Scientist: The target is a DUF2442 domain-containing protein from Actinomycetota, or possibly one domain of it.
Its sequence is: MIGLTPDITAVNVVRHGVLDLTFANGVRGEVDILDRMHGPAFDGARTPEGFAQVKVDPETGTVVWPGGADLAPDTLYERVRTGVWPDTGVATGRAATS
Our starting minibinder, 93 residues long, is: QPPFFPDNINEIPYKNEKSREALVKFRKAYRKMEKPHDYMKYKLGFSDEEMAAMYGGEGEEAKKKISKEDREIFEEIHKEMREAYIEFLEANQ

In silico complex, binder last:
Amino acid sequence: MIGLTPDITAVNVVRHGVLDLTFANGVRGEVDILDRMHGPAFDGARTPEGFAQVKVDPETGTVVWPGGADLAPDTLYERVRTGVWPDTGVATGRAATS
Amino acid sequence: QPPFFPDNINEIPYKNEKSREALVKFRKAYRKMEKPHDYMKYKLGFSDEEMAAMYGGEGEEAKKKISKEDREIFEEIHKEMREAYIEFLEANQ
């Protein structure tokens, strides 16, 4: 579904670095995201205690950590759907963010 | 308005707490814009020129393809993005 990514509606921490994501269209899966958490926005979120504070932001339709770090929902959707990380910006044509 | 789209918005450096807080606002607005952006580009089929015109405030023909309600949503988020980025630049001394 090019250009229209369903919202993330639920998130659970399976273990450190691993999220179980549910999308509005019923797609659900686990994803290891630790290698995607780059940059100073993620400094606190990379610890087990900080990582566990993840929540869904219903205004953006993606996951967010305290301090405002988030992940691109189209990138997460493609990873859950296909089992592989997309190349930069493939799902939407925008530059991918971690 | 800035001509710049950051390649990775979570990697933008900041120098102080006020600039960090402004970046939080900017990143949220950026994520909120993804849906209107994708709708215009992929659902309505806007060209790169039409998309640039929408962000540059000169998209009178393109705006006719969008309901008044959807245009107001775009403009609200775009204003939010610009104001947060200006706040970041001013605080990040």
What is the site like?

Colleague: It is mostly loops, with short pieces of helix and strand, and includes the target's acidic Asp7, Asp57, Glu59, Asp70 and Asp74. The binder meets it with its first helix and the preceding loop. All the structures and binding effects here come from computation, not measurement.

Scientist: What does Ile77Arg do, in the binder's fourth helix?

Colleague: Predicted binding is essentially unchanged. Neither isoleucine nor arginine makes a lasting contact with the target, and the starting design remains the current lead.

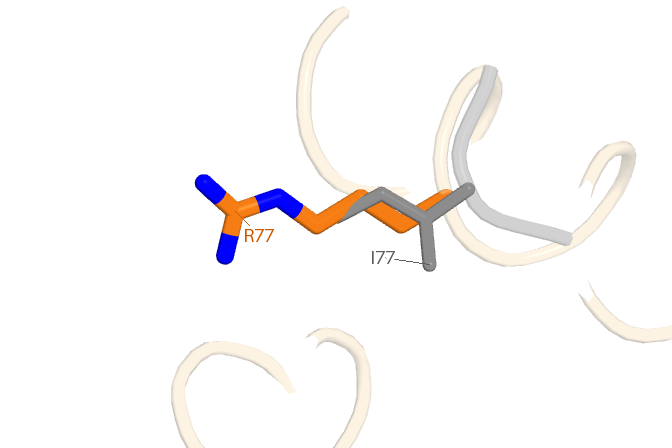
The Ile77Arg swap, with no target residue near enough to draw; close-ups show old side chains in gray, new ones in orange and target residues in blue. Only one of the repeated predictions is pictured each time, with dashes for its possible hydrogen bonds; the text counts only contacts that most of the models share.

Scientist: And Glu11Lys, Val24Ala and Glu34Leu together?

Colleague: The modelled interface is about as good as before, so none is kept. Lys11 rests against the target's His38 as glutamate did, while the smaller Ala24 only grazes the target's Gly67 and Gly68. Leu34 trades a salt bridge to the target's Arg94 for packing on Pro73. The binder also shifts and picks up contacts elsewhere, so gains and losses may cancel.

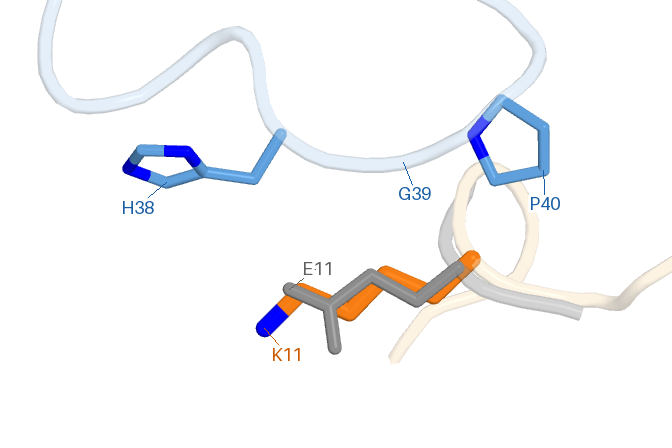
Glu11Lys beside the target's His38, Gly39 and Pro40.

Scientist: How about Asp7Lys in the binder's loop, with Lys35Arg and Asp38Asn in its first helix?

Colleague: That mutant is a better predicted binder and becomes the current lead. Arg35 keeps lysine's salt bridge to the target's Asp7, adds hydrogen bonds to the backbone of Leu4, Thr5 and Thr60, and lies against Pro73. Asn38 gives up a salt bridge to the target's Arg94, but packs on Leu4 and hydrogen bonds to Asp74. The binder's residue 7 only brushes the target either way. Removing negative charge plausibly suits this acidic surface, though no swap can take sole credit.

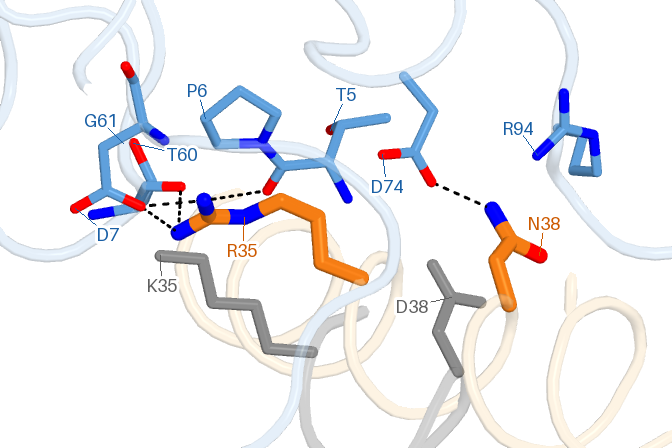
Lys35Arg and Asp38Asn among target residues including Thr5, Asp7, Thr60, Asp74 and Arg94.

Scientist: What does Ile77Arg do on this background?

Colleague: The modelled interface improves, and the swap is carried forward. Ile77 in this design touches the target's Met1, whereas Arg77 has no persistent partner, so its own contacts don't explain the gain. Elsewhere, the binder's Arg35 gains a salt bridge to the target's Asp74, and its Arg27 and Arg31 exchange some partners. A swap's effect can evidently depend on the surrounding sequence.

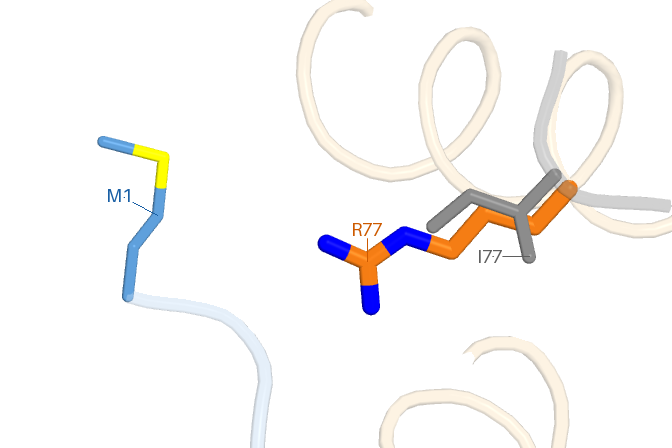
Ile77Arg near the target's Met1.

Scientist: What about Met40Leu, in the first helix?

Colleague: Predicted binding holds level. Neither hydrophobic side chain steadily engages the target, and Met40 stays.

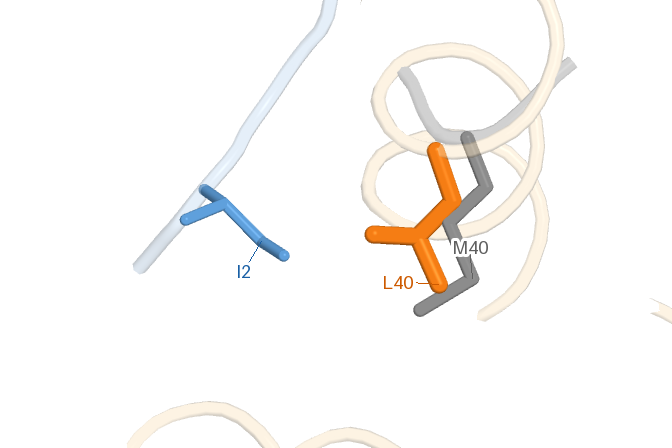
Met40Leu near the target's Ile2.

Scientist: And Arg20Gln with Arg31Phe, in the same helix?

Colleague: The mutant is predicted to bind far worse, with no reliable placement on the target, and is dropped. In the current lead, Arg20 only skims the target's Gly67, while Arg31 lies along Thr60, Ala72 and Pro73 and forms a salt bridge with the target's Asp70. Phenylalanine cannot supply that charge pairing, which makes it the likelier cause, but the swaps aren't separated.

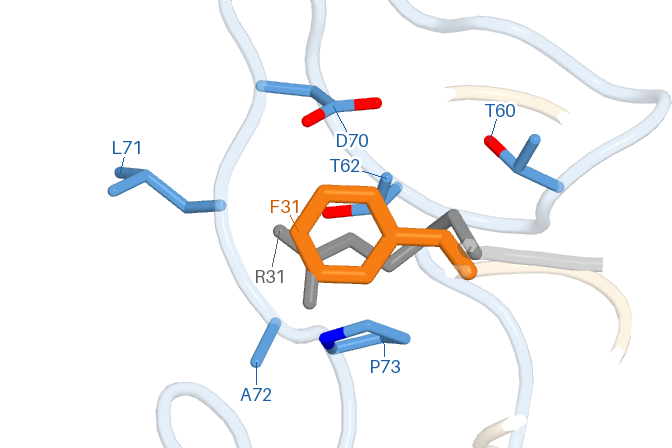
Arg31Phe with the target's Thr60, Asp70, Ala72 and Pro73.

Scientist: How does Pro36Asp fare, further along that helix?

Colleague: It is about an equal predicted binder, so proline stays. Aspartate loses proline's packing against the target's Ile2, and the binder's Arg35 loses its salt bridge to Asp74. Possibly in compensation, the binder's Lys32 pairs with the target's Glu59, and its Glu34 no longer sits close to the like-charged Asp74.

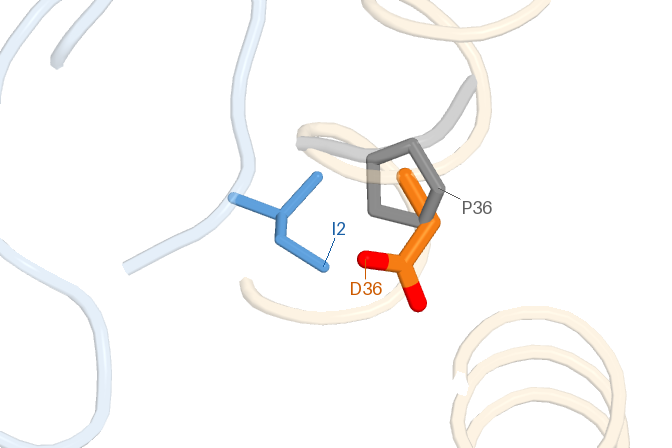
Pro36Asp beside the target's Ile2.

Scientist: What happens with Arg35Met?

Colleague: The modelled interface deteriorates sharply, and arginine stays. Methionine rests on the target's Met1 and Gly3, abandoning the salt bridges to Asp7 and Asp74 and the hydrogen bonds to the backbone of Thr5 and Thr60. Neighboring binder residues also slide toward Met1. This spot appears to need a positive charge and hydrogen bond donors, and methionine's side chain offers neither.

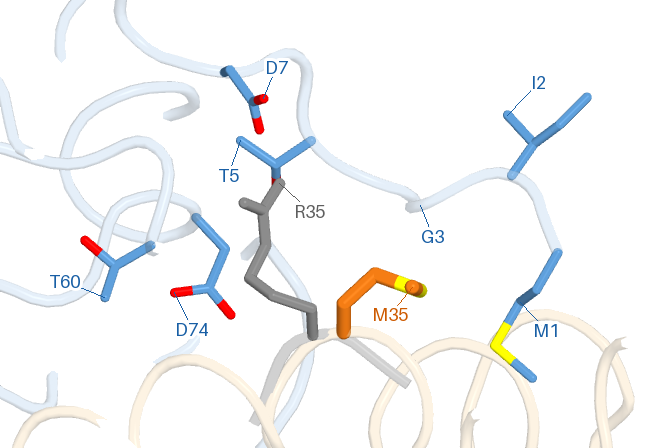
Arg35Met with target residues including Met1, Gly3, Thr5, Asp7, Thr60 and Asp74.

Scientist: And Pro36Val?

Colleague: This one is predicted to bind better, making it the current lead. Valine packs against the target's Ile2 just as proline does. The binder's Val24 also gains contact with the target's Gly68, and its Glu34 is no longer close to Asp74. Valine may preserve a compact hydrophobic contact while restoring the backbone NH that proline denies a helix.

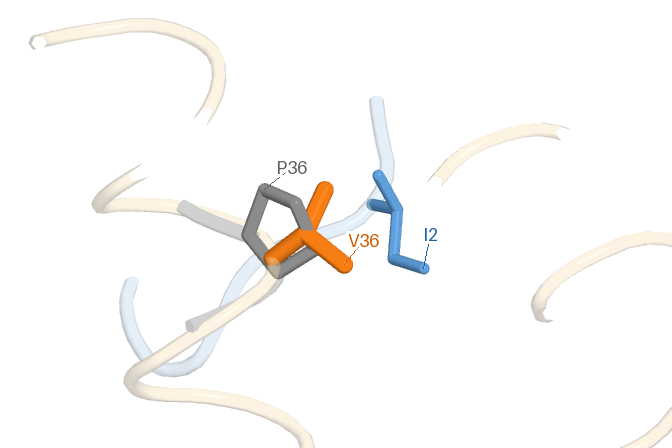
Pro36Val beside the target's Ile2.

Scientist: What about Glu11Val, back in the loop?

Colleague: Predicted binding hardly moves, and Glu11 is retained. Valine still touches the target's Gly39 but not His38, and the binder's Asn10 loses a backbone hydrogen bond to the target's Ala41. Since lysine was also accommodated here, this position seems tolerant.

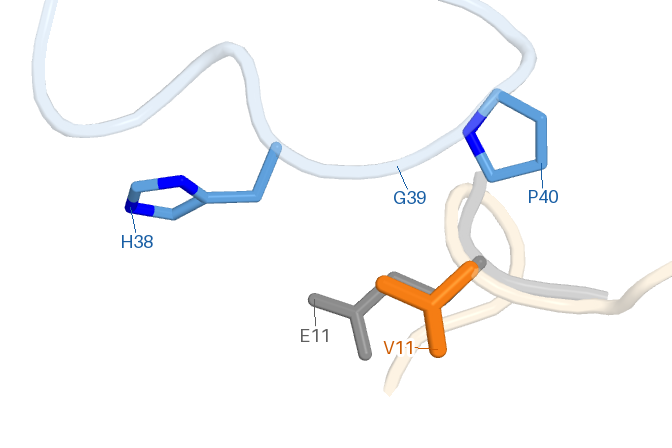
Glu11Val beside the target's His38, Gly39 and Pro40.

Scientist: Suppose we combine Tyr39Phe, Tyr42Asn and Lys43Glu in the first helix?

Colleague: That is a much poorer predicted binder, and all three are discarded. Phe39 still reaches the target's Ile2, exchanging Gly3 for Leu4. Asn42 loses the tyrosine's packing against the target's Leu4, Val90 and Thr92, and Glu43 loses lysine's faint touch on Leu4. The binder's Arg35 also parts from Asp74. Lost aromatic surface and added negative charge could both contribute.

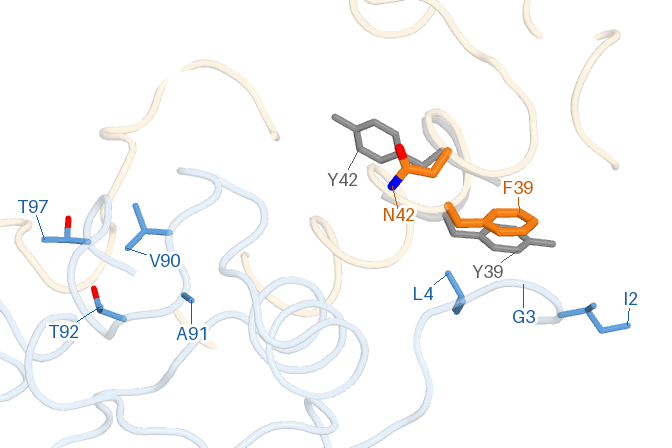
Tyr39Phe and Tyr42Asn with target residues including Ile2, Gly3, Leu4, Val90 and Thr92.

Scientist: And Pro6Ile in the loop, with Arg27Ile in the first helix?

Colleague: The modelled interface improves, and both join the current lead. Their own contacts explain little: Ile6 just reaches the target's Thr97, which proline did not, and Ile27 grazes Ala41, Gly68 and Asp70 much as arginine did. However, the binder's Lys7 gains a backbone hydrogen bond to the target's Ser98, and its Asn10 now packs on Ala69 and hydrogen bonds to the target's Asp70. The pair may help the loop settle.

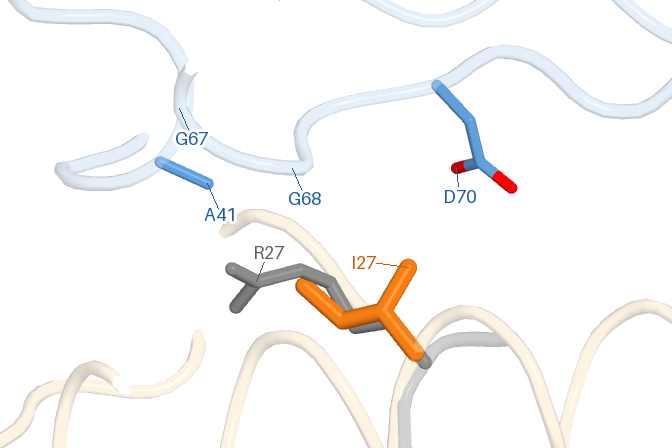
Arg27Ile near the target's Ala41, Gly67, Gly68 and Asp70.

Scientist: How do Phe5Gln and Tyr42Leu do together?

Colleague: The mutant is predicted to bind worse and is set aside. Gln5 loses phenylalanine's packing on the target's Ala95 and Thr97. Leu42 keeps the target's Leu4 but misses Gly93 and Arg94, which tyrosine reaches in the current lead. The binder's Lys7 also loses its bond to Ser98. Broad aromatic rings probably help hold the target's tail, though I can't divide the loss between the swaps.

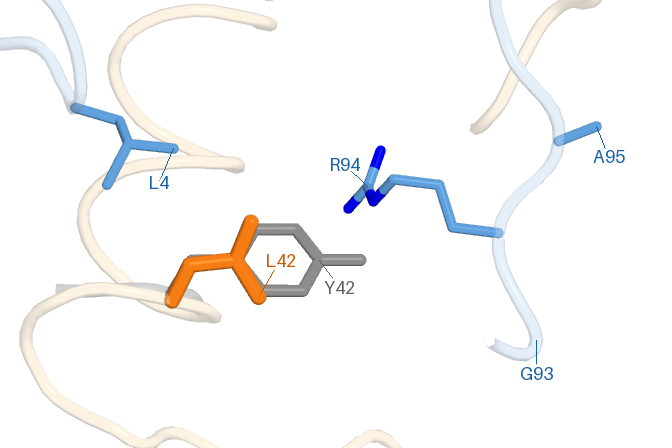
Tyr42Leu with the target's Leu4, Gly93, Arg94 and Ala95.

Scientist: What does Val36Tyr do?

Colleague: The modelled interface deteriorates greatly, so valine stays. Tyrosine loses the contact with the target's Ile2. The binder's Arg35 picks up new backbone partners, while its Lys7 and Asn8 lose hydrogen bonds to the target's Ser98. Aspartate also lost Ile2 with no net cost, so I suspect the ring's bulk disturbs the wider fit.

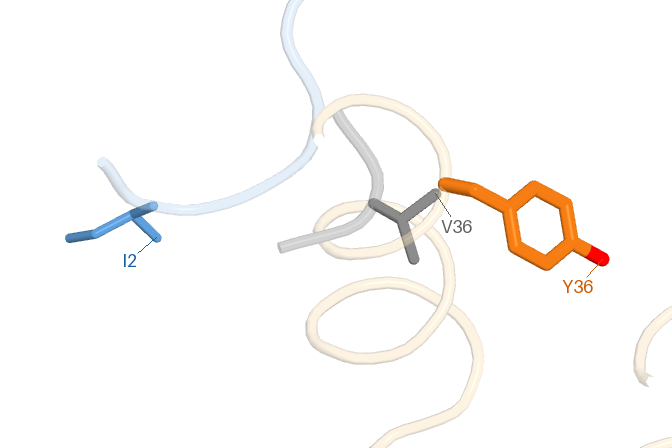
Val36Tyr beside the target's Ile2.

Scientist: And Lys32Phe, one turn earlier in the helix?

Colleague: It is a poorer predicted binder, and lysine is kept. Phenylalanine lies against the target's Met1 and Glu59 but forfeits the salt bridge to Glu59, and the binder's Val36 comes away from Ile2. The added packing apparently doesn't repay those losses.

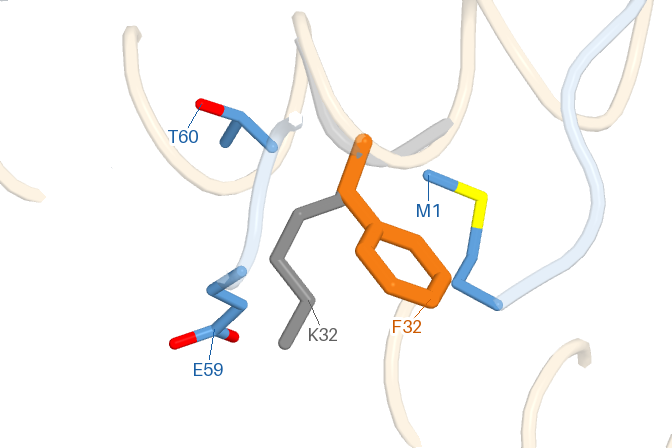
Lys32Phe with the target's Met1, Glu59 and Thr60.

Scientist: What about Lys28Asp, on the same helix face?

Colleague: It is predicted to bind far worse, with no dependable binding position, and is not kept. Lys28 forms salt bridges with the target's Asp57 and Glu59. Aspartate is shorter and oppositely charged, so it probably turns attraction into repulsion.

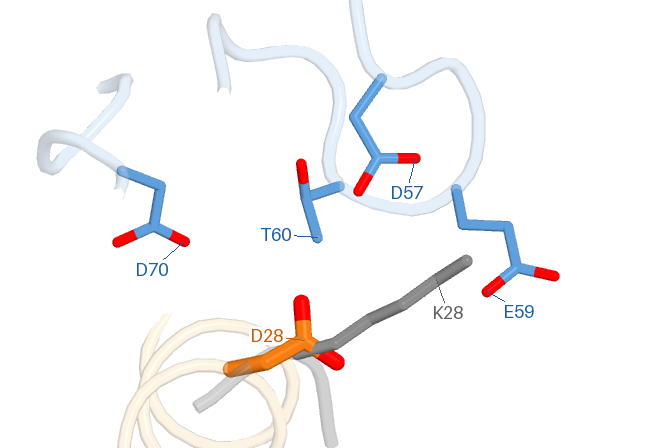
Lys28Asp with the target's Asp57, Glu59, Thr60 and Asp70.

Scientist: And Arg20Leu?

Colleague: The modelled interface deteriorates, so Arg20 stays. Both side chains merely brush the target's Gly67, and the contacts don't account for the drop. It does suggest that Arg20Gln could have contributed to the earlier loss alongside Arg31Phe.

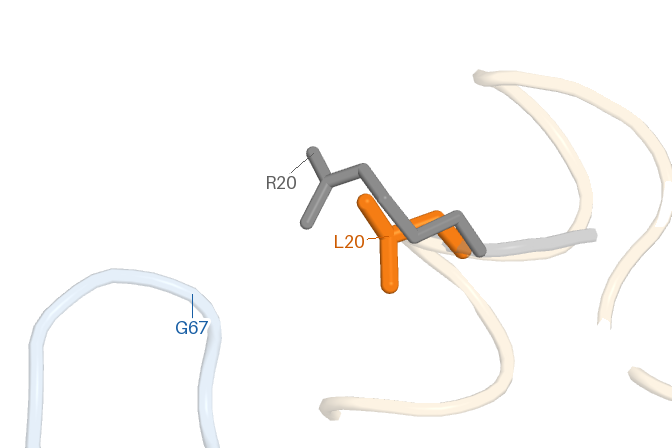
Arg20Leu near the target's Gly67.

Scientist: Which design is best overall, then?

Colleague: The one carrying Pro6Ile, Asp7Lys, Arg27Ile, Lys35Arg, Pro36Val, Asp38Asn and Ile77Arg. It is a far better predicted binder than the start, and its interface is modelled with confidence.
Its sequence is: QPPFFIKNINEIPYKNEKSREALVKFIKAYRKMERVHNYMKYKLGFSDEEMAAMYGGEGEEAKKKISKEDREIFEERHKEMREAYIEFLEANQ

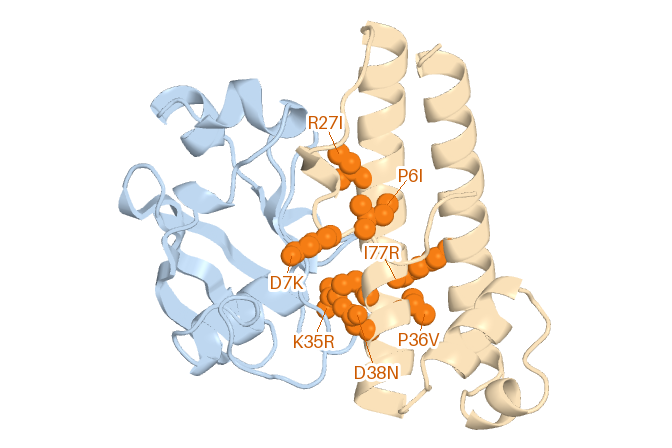
The final complex, with the target in pale blue, the binder in pale orange and side chains that differ from the start as orange spheres.

Scientist: So what does this target want from a binder?

Colleague: The predictions favor long, positive side chains along the binder's first helix. Lys28 pairs with the target's Asp57 and Glu59, Lys32 with Glu59, and Arg35 with Asp7 and Asp74 as well as nearby backbone. Arg31 pairs with the target's Asp70, though its importance is never isolated.

They also favor a compact hydrophobic residue such as valine at binder position 36, against the target's Ile2. On evidence from combined swaps, they favor Asn38 beside the target's Asp74, and aromatic rings at binder positions 5 and 42 against its terminal segments. The binder's loop adds hydrogen bonds through Lys7, Asn8 and Asn10, while positions 11 and 40 appear more forgiving.

The predictions argue against an acid at position 28, hydrophobic replacements for Arg20, Lys32 or Arg35, and a bulky ring at position 36.